Student: The target is YukD, a type VII secretion system protein from Paenibacillus.

Target sequence: MNYTVVTVIAMPSGKEFDLELPSDLPLQQLSPALLASVGDEIPEEAEPALRLSVSEYGLSWSDIDPGLTLQEAGVVDGMFMRVERV

Starting nanobody, numbered sequentially: EVQLVESGGGLVQAGDSLRLSCTASGRTSSDYDMAWFRQAPGKEREFVSVIRWSGGRTDYADSVRGRFSISADSAKNTVYLQMNSLKPEDTAVYYCAVILIFIRGRGGHPFVVEHWGQGTQVTVSS

Predicted starting complex, target first:
Amino acid sequence: MNYTVVTVIAMPSGKEFDLELPSDLPLQQLSPALLASVGDEIPEEAEPALRLSVSEYGLSWSDIDPGLTLQEAGVVDGMFMRVERV
Amino acid sequence: EVQLVESGGGLVQAGDSLRLSCTASGRTSSDYDMAWFRQAPGKEREFVSVIRWSGGRTDYADSVRGRFSISADSAKNTVYLQMNSLKPEDTAVYYCAVILIFIRGRGGHPFVVEHWGQGTQVTVSS
Repeated sequence: MNYTVVTVIAMPSGKEFDLELPSDLPLQQLSPALLASVGDEIPEEAEPALRLSVSEYGLSWSDIDPGLTLQEAGVVDGMFMRVERV
Repeated sequence: EVQLVESGGGLVQAGDSLRLSCTASGRTSSDYDMAWFRQAPGKEREFVSVIRWSGGRTDYADSVRGRFSISADSAKNTVYLQMNSLKPEDTAVYYCAVILIFIRGRGGHPFVVEHWGQGTQVTVSS
């Protein structure tokens, strides 16, 4: 499994977590694990709906399609990702 | 769907060795990082060892470091745990697991497990 190191920010709390995430799986497939990683309850849904956005420097944010992998979205080590349950 | 089958458990005497196997189906072990956990009666499940597919890195709980060795045979989709110098305190149900997310931080080995095996009993008599 290829991994990317990402600082994940749980929204709306703003808590930060340093995670190694699989870079070759669609982000929607990772939804329950992302929520579990940031201390949220494990959802009843197999793939809970998430709003995901990424930032290289933490200043400007772009929403990403959860159907993409991190590799397809161009996310590299050291980037930031905000995760919000919708 | 990934299915994990542990085998190789049994009853042994203190000082003996035992090798556990975990065979994955559905996806190959080369697609996942694999770990062993154990649970003694009345205790919480605890981390034992992990092997990372990328780079072949391994790690161990302090209680087993130097006695246990984790390895993989990707041709057989199998991960092994070689347990040497067994002690009665190693008595537990041993579970293999597929790791999905690694949580970086101090101490411990916090993981998000994607799949658990059914477990294999290891009993070490004094």

Tutor: Every structure and outcome here is a computed prediction, with no lab measurement behind it.

Student: Is the interaction with the target likely to be reinforced by F102Y and R104L together?

Tutor: Yes, likely reinforced, and greatly. The starting nanobody has no reliably predicted placement, but this candidate does. In its CDR3 loop, Tyr102 rests against the target's Tyr3 and Glu20, and Leu104 lies along target residues Asp18, Leu19 and Glu20. Their backbones hydrogen-bond to those of Glu20 and Asp18 respectively, much as paired strands do. The swaps arrive together, so neither gets sole credit. This becomes the parent sequence.

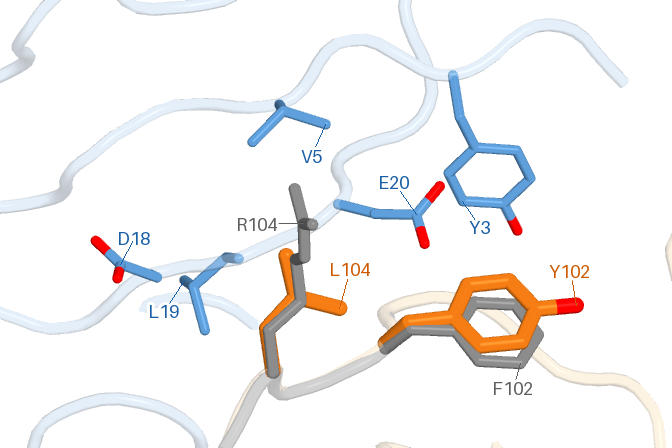
F102Y and R104L beside target Tyr3, Val5, Asp18, Leu19 and Glu20, with old side chains gray, new ones orange and target residues blue. The close-ups each come from a single predicted structure, whose polar contacts are dashed; only those that persist from model to model count as bonds in the text.

Student: Does L104Y confer improved recognition of the target?

Tutor: No, predicted recognition worsens sharply. Leucine fits along the target's Asp18 to Glu20, whereas with tyrosine the nanobody cannot be placed with confidence. The larger ring may not fit where the backbones pair.

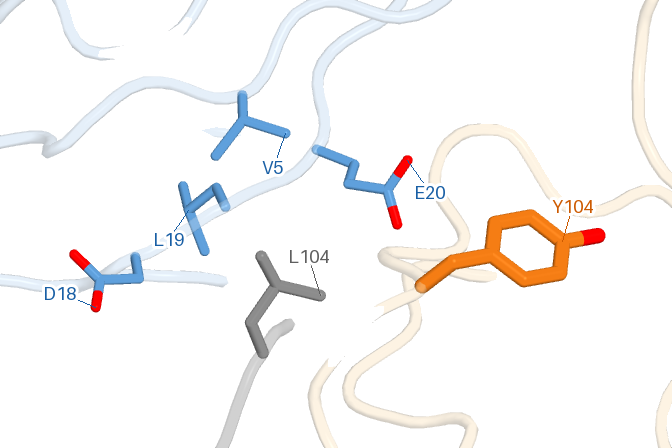
L104Y laid onto the parent's pose, with target Val5, Asp18, Leu19 and Glu20.

Student: Can you tell me whether Y102R damages the interface?

Tutor: Yes, binding likely suffers. Arginine keeps the backbone bond to target Glu20 but loses the ring's packing against Tyr3 and Glu20. The binder's Tyr32 leaves target Met1, its Leu100 loses a backbone hydrogen bond to target Tyr3, and its Asp33 ends up near Glu20, another negative charge.

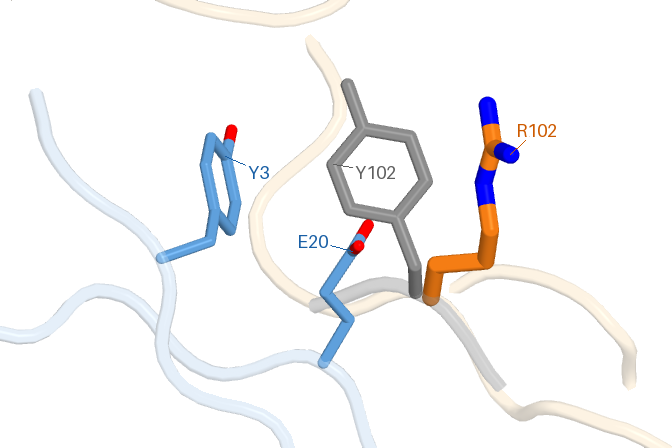
Y102R with target Tyr3 and Glu20.

Student: Is R27F likely to reinforce the interaction?

Tutor: No, it is likely left as is. Arg27, in CDR1, only grazes target Gln29, and phenylalanine finds no lasting contact, so this position seems peripheral. The swap is not kept.

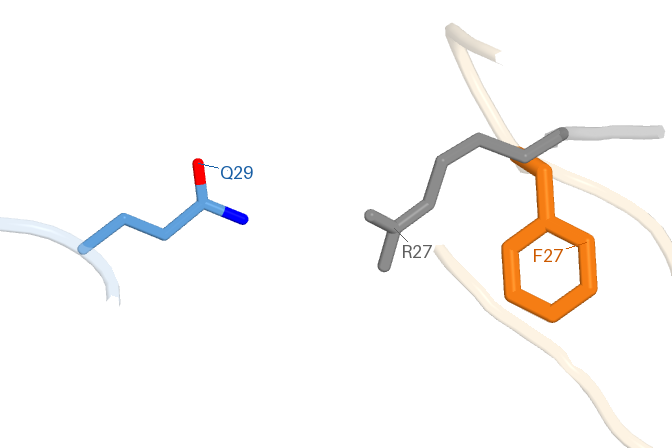
R27F with target Gln29.

Student: Does R52N improve recognition?

Tutor: No, modelled recognition is much worse. Arg52, in CDR2, forms a salt bridge with target Glu20, while the shorter, neutral asparagine merely brushes target Met1. The binder's Arg57 takes up a bridge to Glu20, apparently without making up the loss, and its Leu100 loses the bond to target Tyr3.

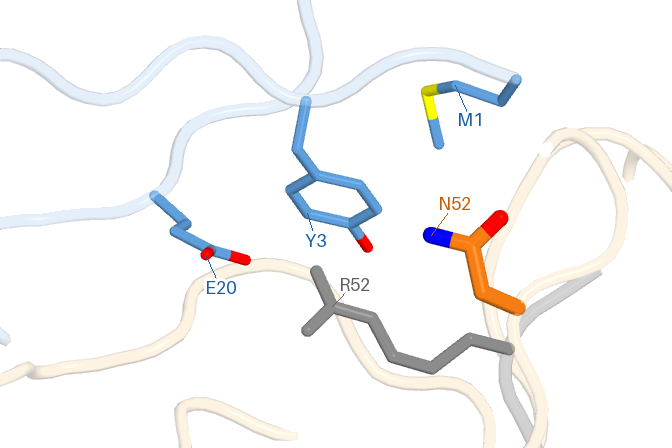
R52N with target Met1, Tyr3 and Glu20.

Student: Would you say W53S damages the interface?

Tutor: No, it likely benefits binding. The bulky CDR2 tryptophan hardly reaches target Met1, whereas serine hydrogen-bonds to that residue's backbone. A small polar side chain seems better suited to this end of the target chain. W53S joins the parent sequence.

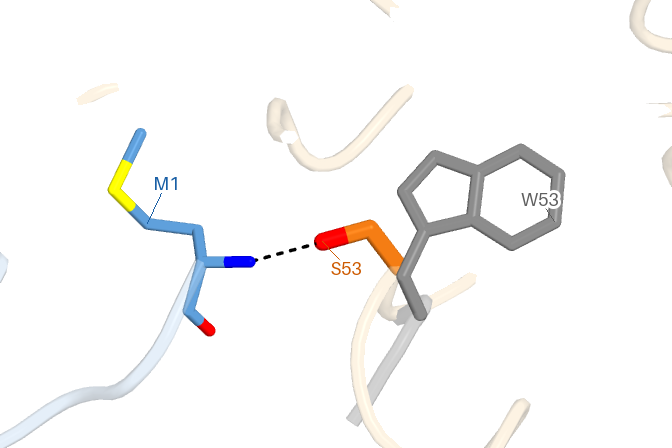
W53S with target Met1.

Student: Is the interaction likely to be reinforced by R52W?

Tutor: No, likely undermined, and severely. Tryptophan is bulky and has no charge to pair with target Glu20, and the candidate has no dependable predicted placement.

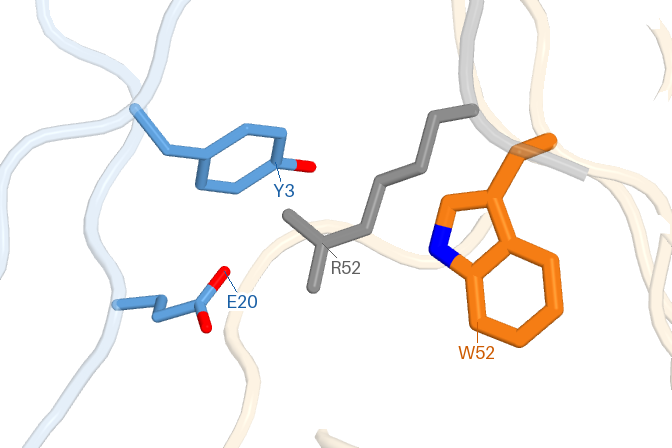
R52W with target Tyr3 and Glu20.

Student: With Ser53 now in the binder, does Y102R confer improved recognition?

Tutor: No, predicted recognition falls steeply. Here arginine does lie against target Glu20 and even forms a salt bridge with it. But the packing against target Tyr3 goes, along with the backbone bonds that binder Ile99 and Leu100 make to it, and Ser53 releases target Met1. The extra charge pair seems a poor trade for the ring.

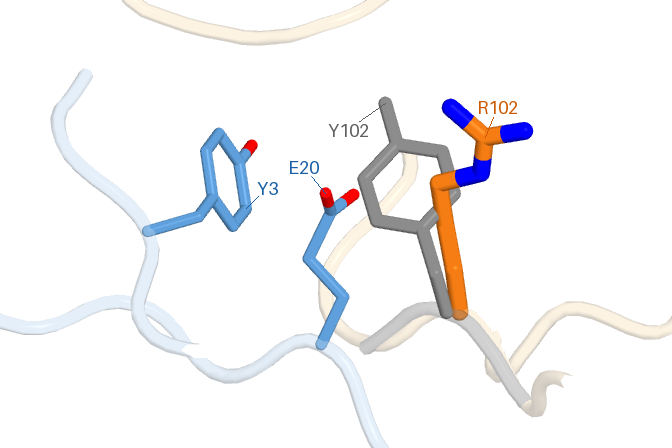
Y102R beside target Tyr3 and Glu20.

Student: Can you tell me whether I103M harms the interface?

Tutor: No, binding likely holds. Either hydrophobic side chain in CDR3 sits against target Leu19. The binder's Phe111 gains contact with target Leu19 and Ser37 while its Leu104 slips off Leu19, perhaps an even exchange. The parent sequence keeps Ile103.

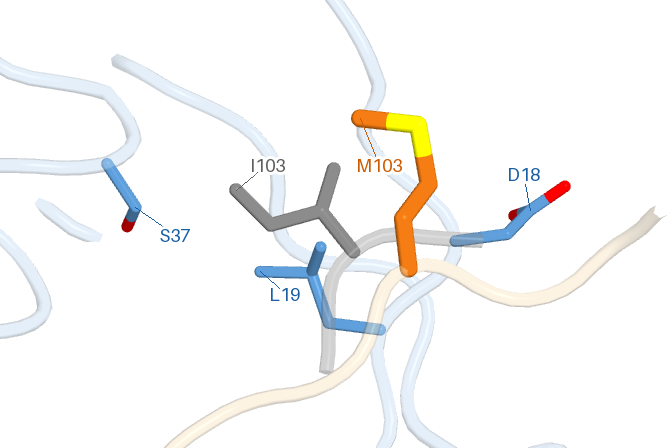
I103M with target Asp18, Leu19 and Ser37.

Student: Is R52D likely to strengthen the interaction?

Tutor: No, it is likely much weakened. The salt bridge to target Glu20 disappears, and aspartate makes no stable contact. It is short and shares the charge of Glu20, so it cannot stand in for arginine.

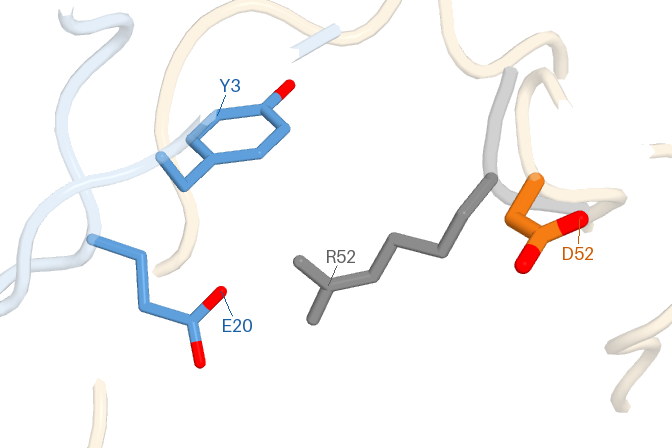
R52D with target Tyr3 and Glu20.

Student: Does P110E confer improved recognition?

Tutor: Yes, predicted recognition improves. Neither proline nor glutamate at this CDR3 position touches the target consistently, so the contacts don't explain the gain. P110E is carried into the parent sequence.

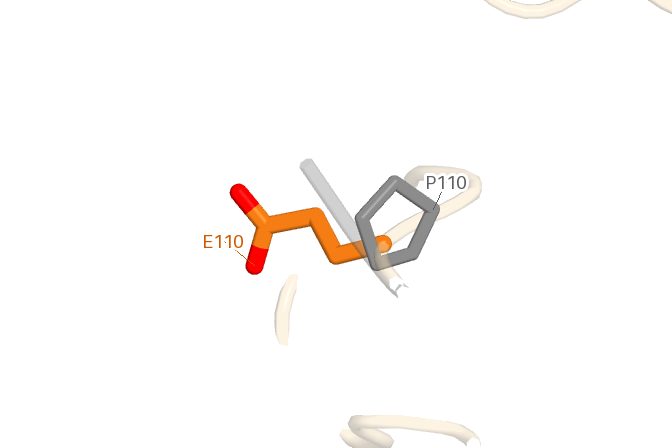
P110E, with no target residue near enough to draw.

Student: Would you be able to tell me whether I101V damages the interface?

Tutor: No, binding likely holds. Ile101, in CDR3, reaches both the target's strand, at Leu19 and Leu21, and its helix, at Ala33 and Leu34. Valine, one carbon smaller, keeps only the strand contacts, which appears to be enough. The parent sequence retains isoleucine.

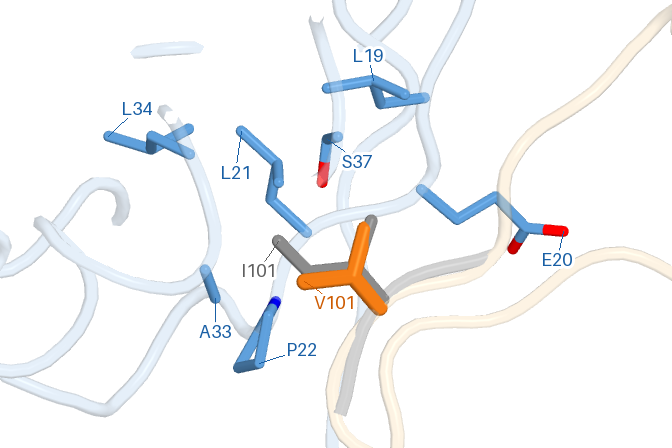
I101V with target residues including Leu19, Leu21, Ala33 and Leu34.

Student: Are L100I and I101G together likely to reinforce the interaction?

Tutor: No, they likely undermine it badly. Binder Ile100 still meets target Leu30 and Ala33, but loses Pro22 and the backbone bond to Tyr3. Gly101, with no side chain, only skims target Glu20 and Leu21. The binder's Ser53 and Ile99 also lose their hydrogen bonds, although its Leu104 and Val112 pick up target Val5 and Leu34 respectively. Glycine may uncover the hydrophobic patch and loosen the loop, but the two swaps' effects can't be separated.

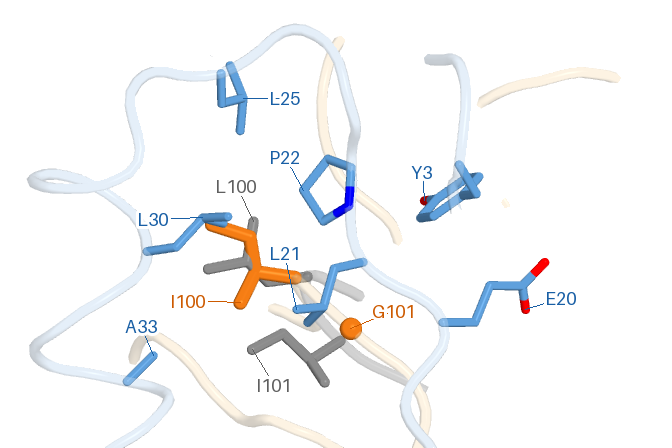
L100I and I101G with target residues including Tyr3, Leu21, Pro22, Leu30 and Ala33.

Student: Does Y32F improve recognition?

Tutor: No, predicted recognition is essentially unaffected. Both rings in CDR1 lean on target Met1, suggesting that the hydroxyl adds little. The binder keeps Tyr32.

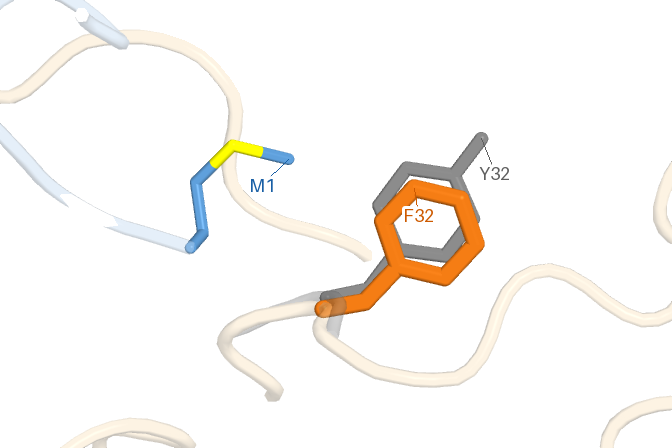
Y32F with target Met1.

Student: Would you say I99V harms the interface?

Tutor: No, binding likely holds. This CDR3 residue hydrogen-bonds to target Tyr3 through its backbone, which valine does too. The parent sequence is unchanged.

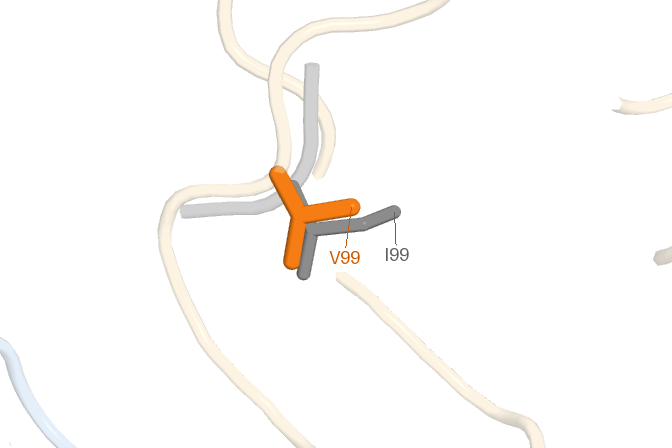
I99V, with no target residue close enough to show.

Student: Is the interaction likely to be reinforced by R52T with I101L?

Tutor: No, likely undermined, by a wide margin. Threonine gives up the salt bridge to target Glu20, and leucine holds target Leu21 and Ala33 but not Leu19 or Leu34. Binder Ile99 and Leu100 also lose their bonds to target Tyr3. The other Arg52 swaps make the missing arginine a plausible cause, though I101L may contribute.

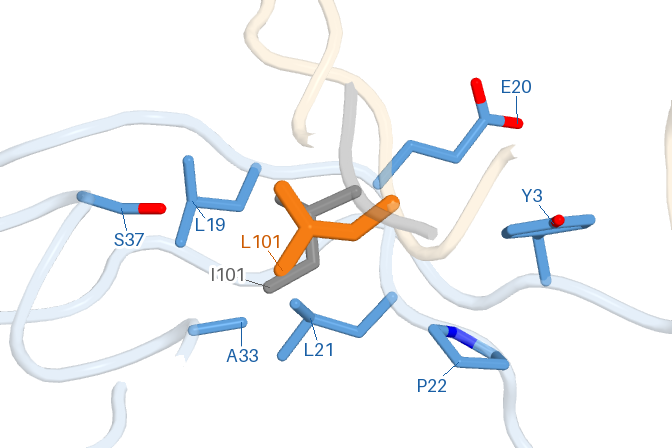
I101L with target residues including Leu19, Leu21 and Ala33.

Student: With Glu110 in the parent sequence, does Y102R confer improved recognition?

Tutor: No, computed recognition is far worse. Arginine retains only the backbone bond to target Glu20. Binder Asp33 settles against target Tyr3 and close to the like-charged Glu20, while binder Ile99 and Leu100 lose their bonds to Tyr3. Every Y102R candidate loses both the ring's packing and a backbone bond at Tyr3, so the ring probably helps seat the loop there.

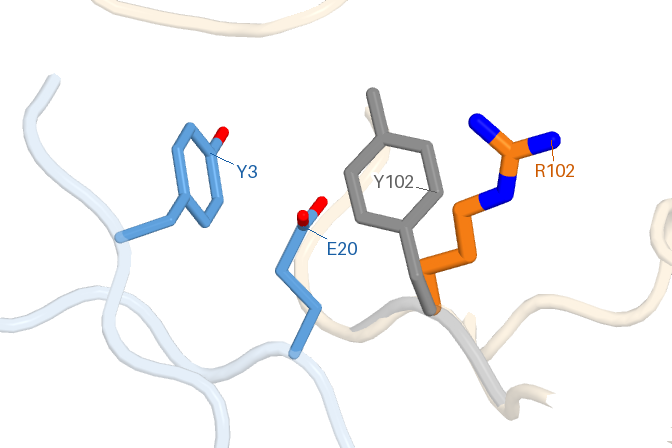
Y102R next to target Tyr3 and Glu20.

Student: Which candidate is best overall?

Tutor: The one carrying F102Y, R104L, W53S and P110E. It is predicted to be far better than the start, with a confidently modelled interface.

Final sequence: EVQLVESGGGLVQAGDSLRLSCTASGRTSSDYDMAWFRQAPGKEREFVSVIRSSGGRTDYADSVRGRFSISADSAKNTVYLQMNSLKPEDTAVYYCAVILIYILGRGGHEFVVEHWGQGTQVTVSS

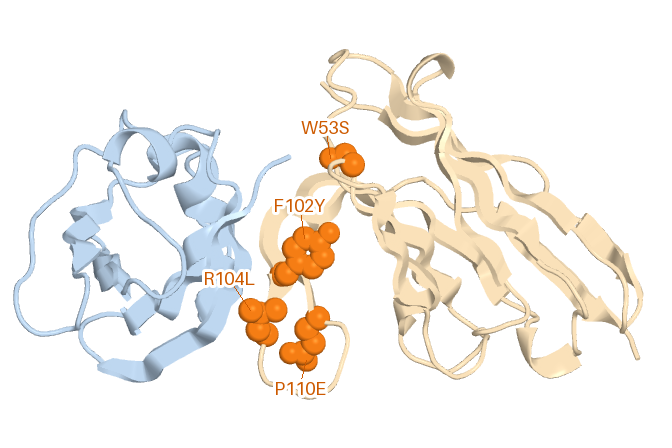
The whole final complex, with the target pale blue, the binder pale orange and side chains that differ from the start as orange spheres.

Student: What does this target want from a binder?

Tutor: The predictions favor a CDR3 whose backbone pairs with target Asp18 and Glu20 and hydrogen-bonds to target Tyr3, with tyrosine at binder position 102 and leucine at 104. Aliphatic side chains at binder positions 100, 101, 103 and 112 cover the largely hydrophobic surface of the target's strand and helix, with room for valine at 101 or methionine at 103.

Outside that loop, they favor binder Arg52 paired with target Glu20. Around target Met1, the binder offers a small polar Ser53, an aromatic ring at 32 and a backbone bond from Asp31. Glutamate is also preferred to proline at binder position 110, for reasons the contacts don't reveal.

The predictions argue against replacing the binder's Arg52, trading its Tyr102 for arginine even when a salt bridge results, enlarging Leu104 to tyrosine, or combining L100I with I101G.